# Exploring a nanobody interface with ClpS

A methionine on a helix of ClpS lies against two phenylalanines and an arginine of the starting nanobody. The target is the ATP-dependent Clp protease adapter protein ClpS from an unclassified Symploca. Every structure and binding outcome here is computed, not measured.

Target sequence: MSVETIEKRSTARKHAPRYRVLLHNDDFNSMEYVVQVLISTVASLTQPEAVNIMMEAHISGIALVITCAQEHAEFYCETLKNNGLTSTMEPDE

Starting nanobody: DVQLQASGGGSVQAGGSLRLSCVASQNISDLYFLGWYRQVPGSQRERVALIWQGKPYYAGSVEGRFTISRDNAKNSIYLQMNNLKPEDSAVYYCRAFRSESYWGQGTQVTVSS

Numbering runs sequentially along each chain, and residues belong to the nanobody unless marked as ClpS or target residues. Initially, Phe33, Arg95 and Phe97 meet ClpS Met31, while Leu50 and Trp52 cover ClpS Met55 and Ile59. Each candidate modifies the current lead, the best design so far.

## Isoleucine in place of Phe33, asparagine in place of Trp52, valine in place of Tyr57

Can smaller side chains stand in for three aromatics?

Result: The modelled interface deteriorates sharply. The original CDR1 and CDR2 rings cover ClpS Met31, Met55 and Ile59, and no reliable pose emerges without them. Lost hydrophobic surface is a plausible cause.

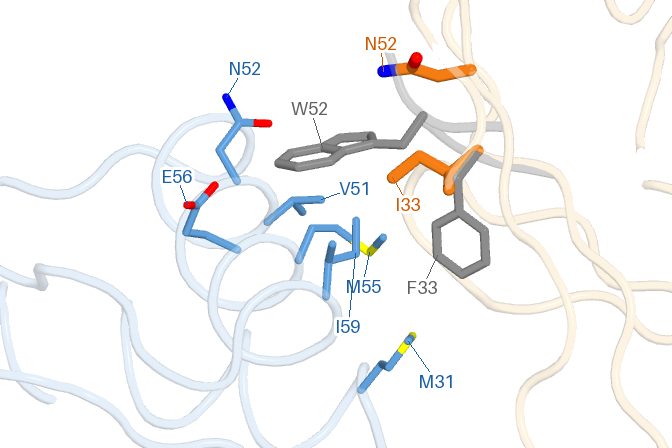
Asn52 and Ile33 are overlaid on the earlier pose near ClpS Met31, Met55 and Ile59, with old side chains gray, new ones orange and target residues blue. Each close-up shows one of several predicted models, with close polar atoms joined by dashes; the text goes by what most predictions agree on, which may be fewer bonds.

## Histidine in place of Tyr32, leucine in place of Phe33

What follows from trimming two CDR1 residues?

Result: Predicted affinity holds about level, and the current lead stays. His32 gives up tyrosine's contacts with ClpS Pro48 and Val51, though Trp52 picks up the latter. Leu33 still meets ClpS Met31 and Met55, suggesting that an aliphatic group can serve there.

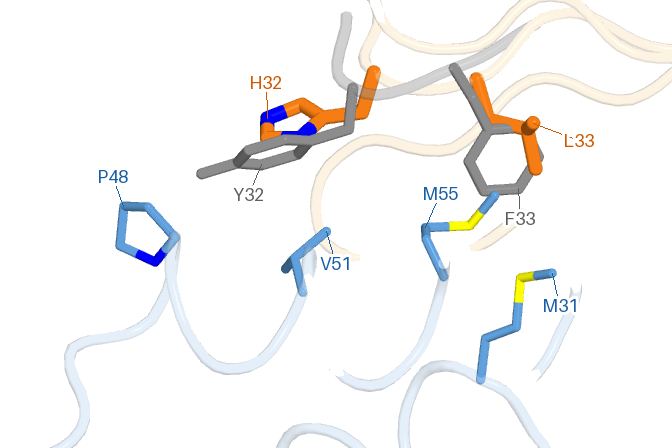
Leu33 and His32 appear with ClpS Met31, Pro48, Val51 and Met55.

## Tryptophan in place of Tyr32, tyrosine in place of Arg98

How does extra aromatic bulk fare?

Result: By the model, this candidate is much less likely to bind. Tyr32 originally rests on ClpS Pro48 and Val51, while Arg98 in CDR3 grazes ClpS Gln47. The new side chains cannot be placed reliably.

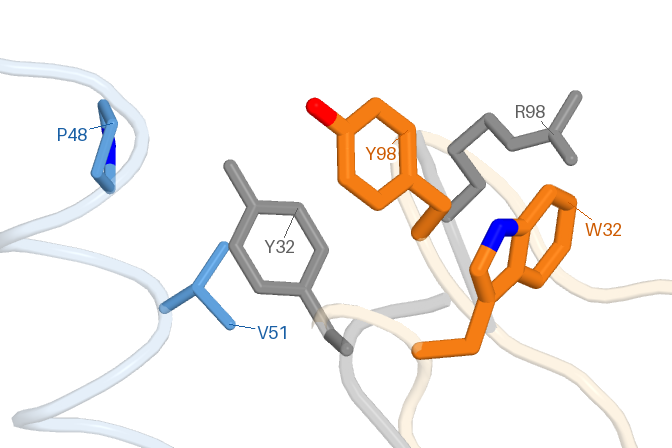
Tyr98 and Trp32 are shown with ClpS Pro48 and Val51.

## Tryptophan in place of Tyr32

What does this replacement do alone?

Result: Predicted affinity falls. The pose is again uncertain, perhaps because tryptophan is too bulky beside ClpS Pro48 and Val51. The milder decline suggests that Tyr98 adds to the previous loss.

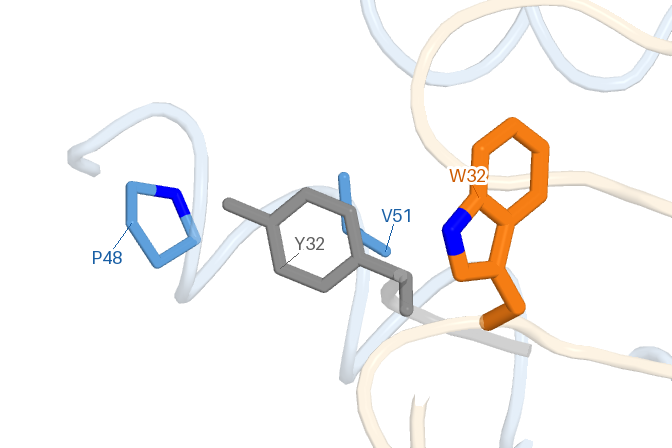
Trp32 is drawn with ClpS Pro48 and Val51.

## Tyrosine in place of Phe33, leucine in place of Tyr57, arginine in place of Ser101

What if all three loops change together?

Result: A steep drop in predicted affinity follows, with no dependable pose. The replacements disturb residues that touch ClpS Met31, Met55 and Ile59 and hydrogen-bond to ClpS Glu32. A hydroxyl may sit poorly between methionines, but no single cause is isolated.

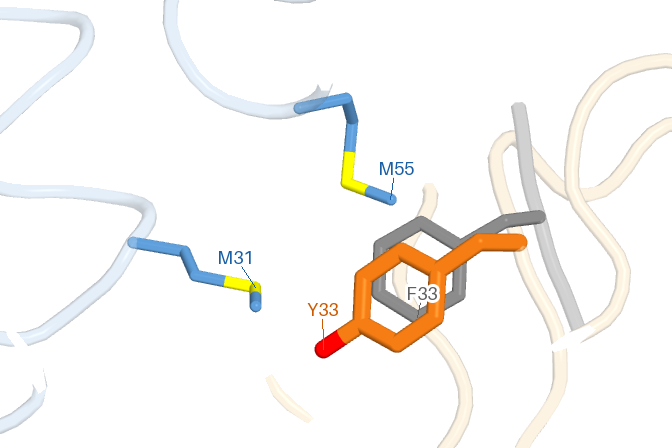
Tyr33 appears with ClpS Met31 and Met55.

## Glycine in place of Ser99

Does removing a small CDR3 side chain matter?

Result: The modelled interface improves, and this candidate becomes the current lead. Either residue only brushes ClpS Glu32 and Gln47. Elsewhere, Tyr32 and Trp52 gain hydrogen bonds to ClpS Gln47 and Asn52 respectively, and Arg95 forms a salt bridge with ClpS Glu32, while Tyr37 loses its bond to ClpS His58. Glycine's flexibility may let the loop settle differently.

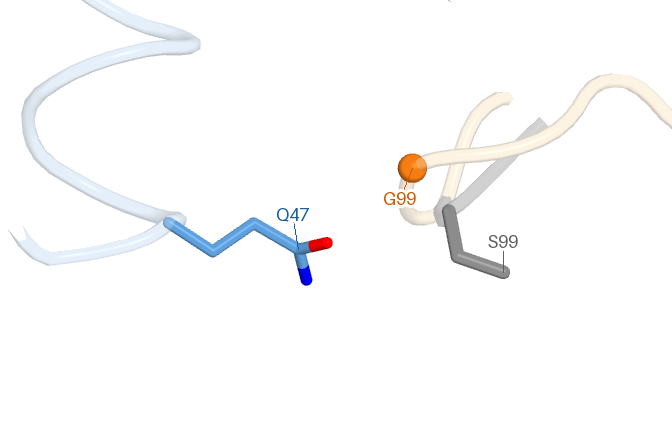
Gly99 is shown with ClpS Gln47.

## Valine in place of Tyr32, methionine in place of Leu34, tryptophan in place of Phe97

What comes of shifting bulk from CDR1 to CDR3?

Result: Predicted affinity rises, and all three replacements carry forward. Trp97 keeps phenylalanine's contacts with ClpS Met31, Glu32, Val51 and Met54, offering them a broader ring. Val32 trades tyrosine's contacts for a light touch on ClpS Val51, and position 34 stays off the target. Tyr37 regains its hydrogen bond as Trp52 loses its own. Credit cannot be divided from this candidate alone.

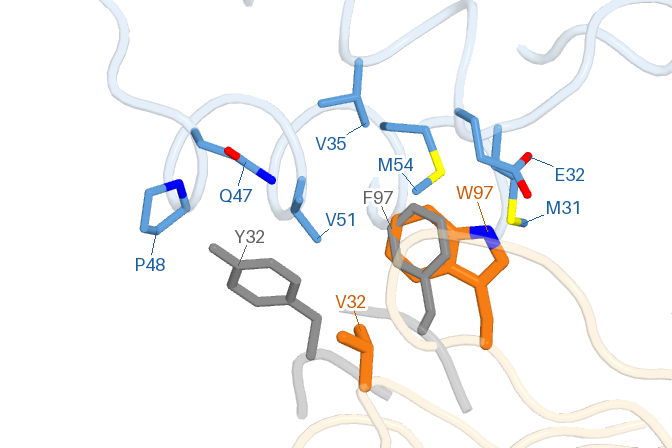
Trp97 and Val32 appear with ClpS Met31, Glu32, Val51 and Met54.

## Isoleucine in place of Arg95

Would a hydrophobic residue suit this CDR3 position?

Result: The modelled interface deteriorates badly. Arginine lies against ClpS Met31, whereas isoleucine makes no lasting contact, and framework contacts with ClpS Phe28, His58 and Ile59 also go. Arginine's long reach probably matters.

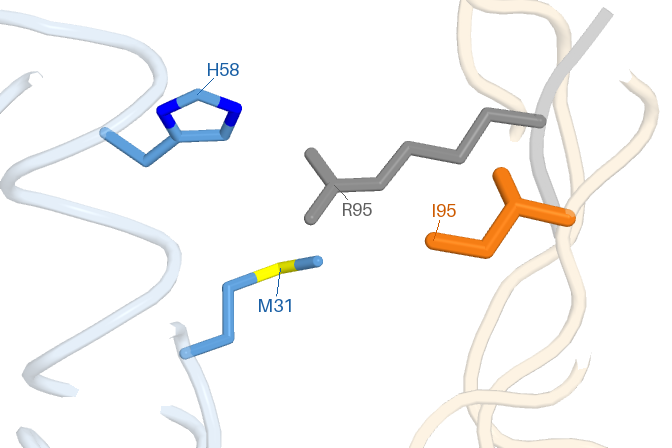
Ile95 is drawn with ClpS Met31 and His58.

## Asparagine in place of Leu50, leucine in place of Glu100

What if CDR2 gains polarity while CDR3 loses a charge?

Result: The model finds binding far less likely. Asn50 keeps leucine's contact with ClpS Ile59 but loses ClpS Met55, while position 100 touches ClpS Glu32 either way. Phe33 also leaves ClpS Met31. A polar amide may be a poor match for the hydrophobic patch.

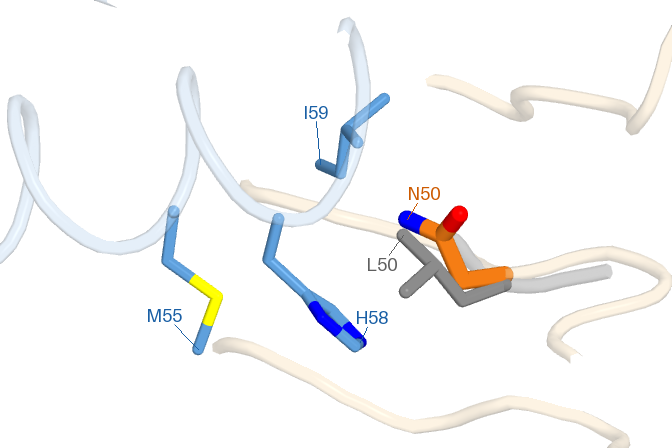
Asn50 appears with ClpS Met55, His58 and Ile59.

## Methionine in place of Trp52 and Tyr57, isoleucine in place of Arg95

Can nonaromatic hydrophobic chains take over these contacts?

Result: Predicted affinity falls steeply. The original residues cover ClpS Met31, Asn52, Met55 and Ile59, but the candidate has no trustworthy pose. Since Ile95 is damaging alone, the methionines' effect remains unknown.

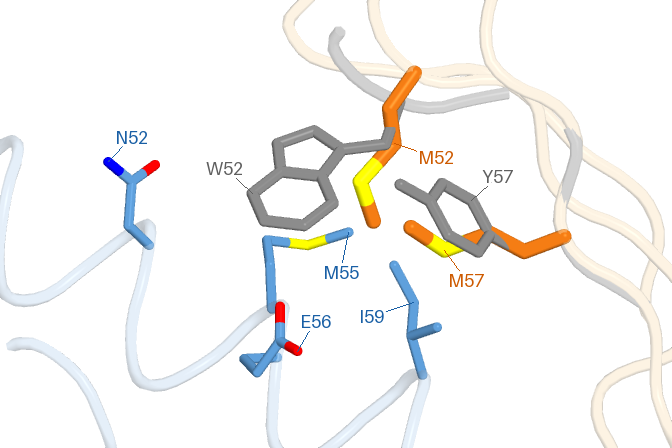
Met52 and Met57 are overlaid on the earlier pose beside ClpS Asn52, Met55, Glu56 and Ile59.

## Phenylalanine in place of Leu31, glutamate in place of Ser101

How do a new CDR1 ring and CDR3 charge fare?

Result: This candidate is more likely to bind, by the model, and becomes the current lead. Position 31 has no steady contact before or after, and Glu101 loses serine's backbone hydrogen bond to ClpS Glu32, so direct contacts do not explain the gain. Elsewhere, Val32 settles against ClpS Val51 and Gln53 hydrogen-bonds to ClpS Asn52, while some framework packing disappears.

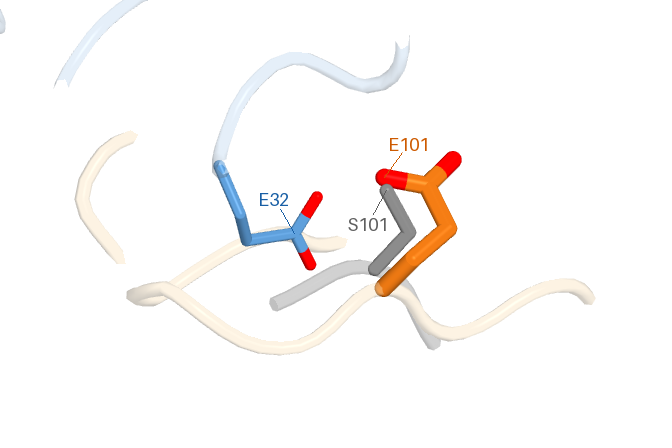
Glu101 is shown with ClpS Glu32.

## Phenylalanine in place of Trp97

What happens when the original ring returns?

Result: Predicted affinity falls. Phenylalanine retains ClpS Met31, Glu32 and Met54 but misses ClpS Val51, and new Glu101 contacts with ClpS Ser30 and Met31 do not compensate. This isolates a benefit of tryptophan, probably its wider span.

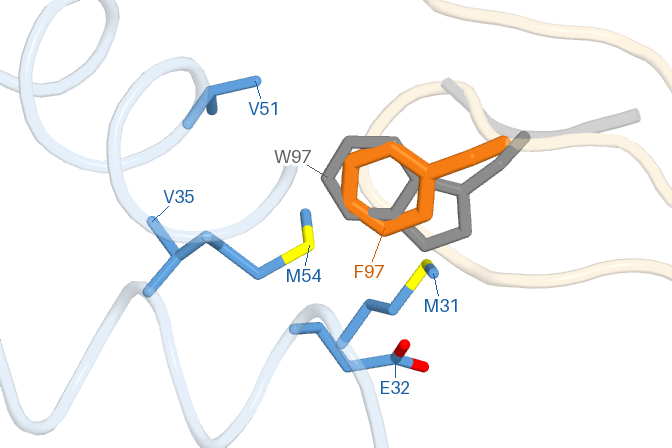
Phe97 appears with ClpS Met31, Glu32, Val51 and Met54.

## Methionine in place of Leu50, asparagine in place of Glu100

How about a longer hydrophobic chain and a neutral amide?

Result: The modelled interface deteriorates. Met50 keeps ClpS Met55 and Ile59 and adds ClpS His58, while Asn100 grazes ClpS Glu32, where glutamate has no steady contact. These contacts leave the decline unexplained.

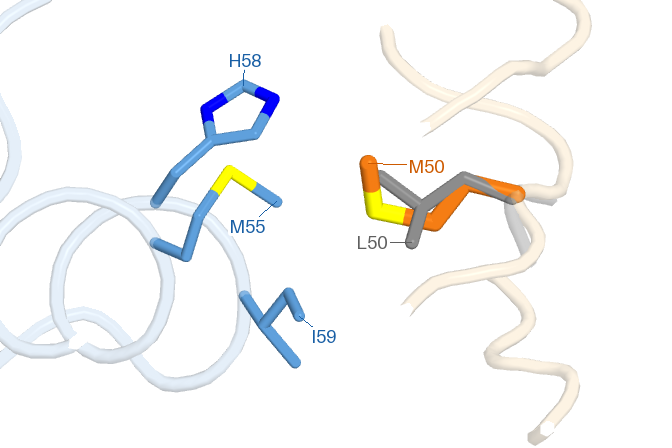
Met50 is drawn with ClpS Met55, His58 and Ile59.

## Tyrosine in place of Leu50, aspartate in place of Gly99, isoleucine in place of Glu101

What does another CDR2 ring do alongside a relocated CDR3 charge?

Result: Binding becomes much less likely in the model, and no clear pose emerges. Tyrosine might crowd leucine's spot on ClpS Met55 and Ile59, or aspartate might repel ClpS Glu32, which Gly99 skims.

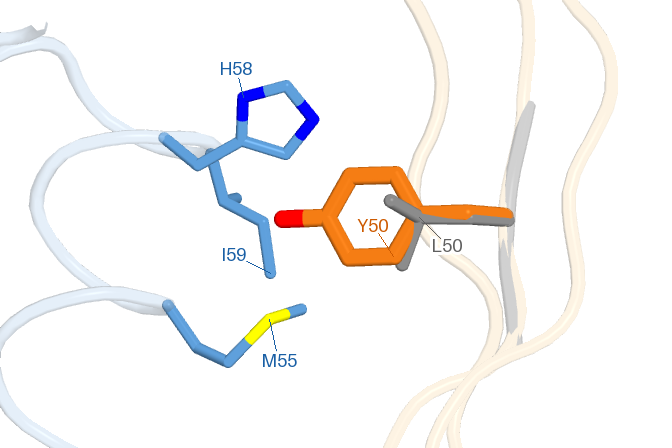
Tyr50 is overlaid on the earlier pose near ClpS Met55, His58 and Ile59.

## Glycine in place of Arg95, isoleucine in place of Glu101

What if CDR3 sheds two charged side chains?

Result: Predicted affinity plunges. Gly95 loses arginine's contact with ClpS Met31. Unlike glutamate, Ile101 touches that methionine and makes a backbone hydrogen bond to ClpS Glu32, but apparently cannot make up for the missing arginine.

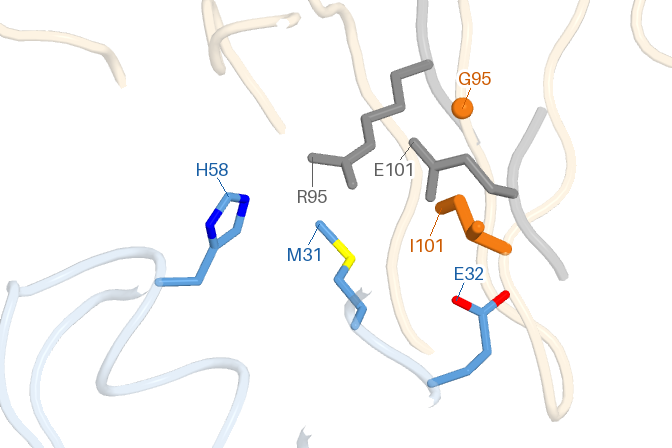
Ile101 and Gly95 appear with ClpS Met31, Glu32 and His58.

## Histidine in place of Trp97

Does a small polar ring serve here?

Result: The modelled interface deteriorates severely. Tryptophan's packing against ClpS Met31, Glu32, Val51 and Met54 shrinks to a faint touch on the valine. Histidine probably offers too little nonpolar surface.

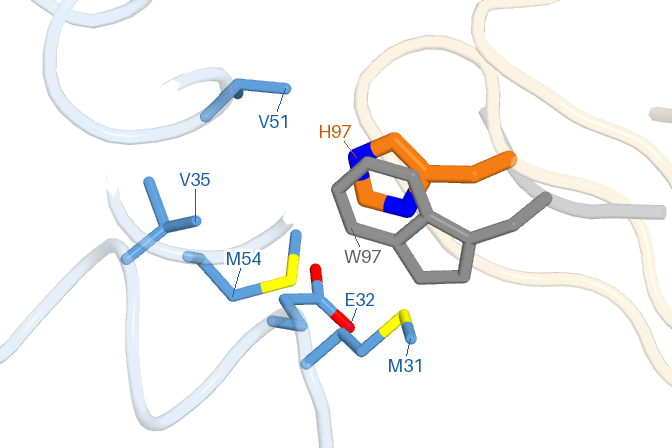
His97 is shown with ClpS Met31, Glu32, Val51 and Met54.

## Arginine in place of Trp97, asparagine in place of Gly99

Would a positive charge suit the neighbourhood of ClpS Glu32?

Result: By the model, binding is far less likely, and the pose is unresolved. Tryptophan's partners are mostly hydrophobic and may reject a charge, while losing glycine may also constrain the loop.

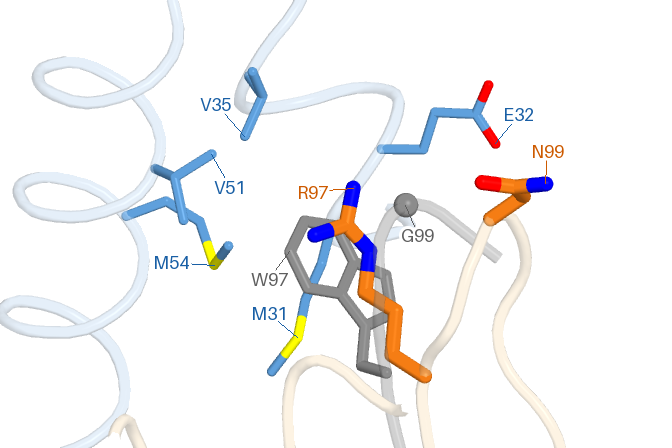
Arg97 and Asn99 appear with ClpS Met31, Glu32, Val51 and Met54.

## What ClpS asks of a binder

The best design combines Phe31, Val32, Met34, Trp97, Gly99 and Glu101. Its interface is confidently modelled, and its predicted binding is far better than the start's.

Final nanobody: DVQLQASGGGSVQAGGSLRLSCVASQNISDFVFMGWYRQVPGSQRERVALIWQGKPYYAGSVEGRFTISRDNAKNSIYLQMNNLKPEDSAVYYCRAWRGEEYWGQGTQVTVSS

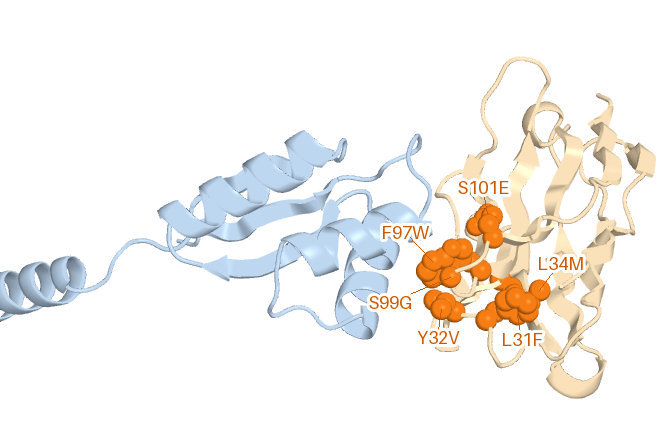
The final complex shows ClpS in pale blue and the nanobody in pale orange, with side chains that differ from the start as orange spheres.

The predictions favor hydrophobic cover for the helical surface around ClpS Met31 and Met55. The clearest preferences are a broad aromatic at 97, reaching ClpS Met31, Val51 and Met54, and a long arginine at 95 against ClpS Met31. Phe33, Leu50, Trp52 and Tyr57 extend the cover across ClpS Met55 and Ile59, although evidence for them comes only from combined replacements, and leucine appears tolerable at 33.

Around this core, Tyr37, Arg47 and Gln53 hydrogen-bond to the target's His58, Ile59 backbone and Asn52 respectively. The predictions also favor glycine at 99. They argue against tryptophan at 32, shorter residues at 95, smaller or polar residues at 97 and, less certainly, replacing Leu50.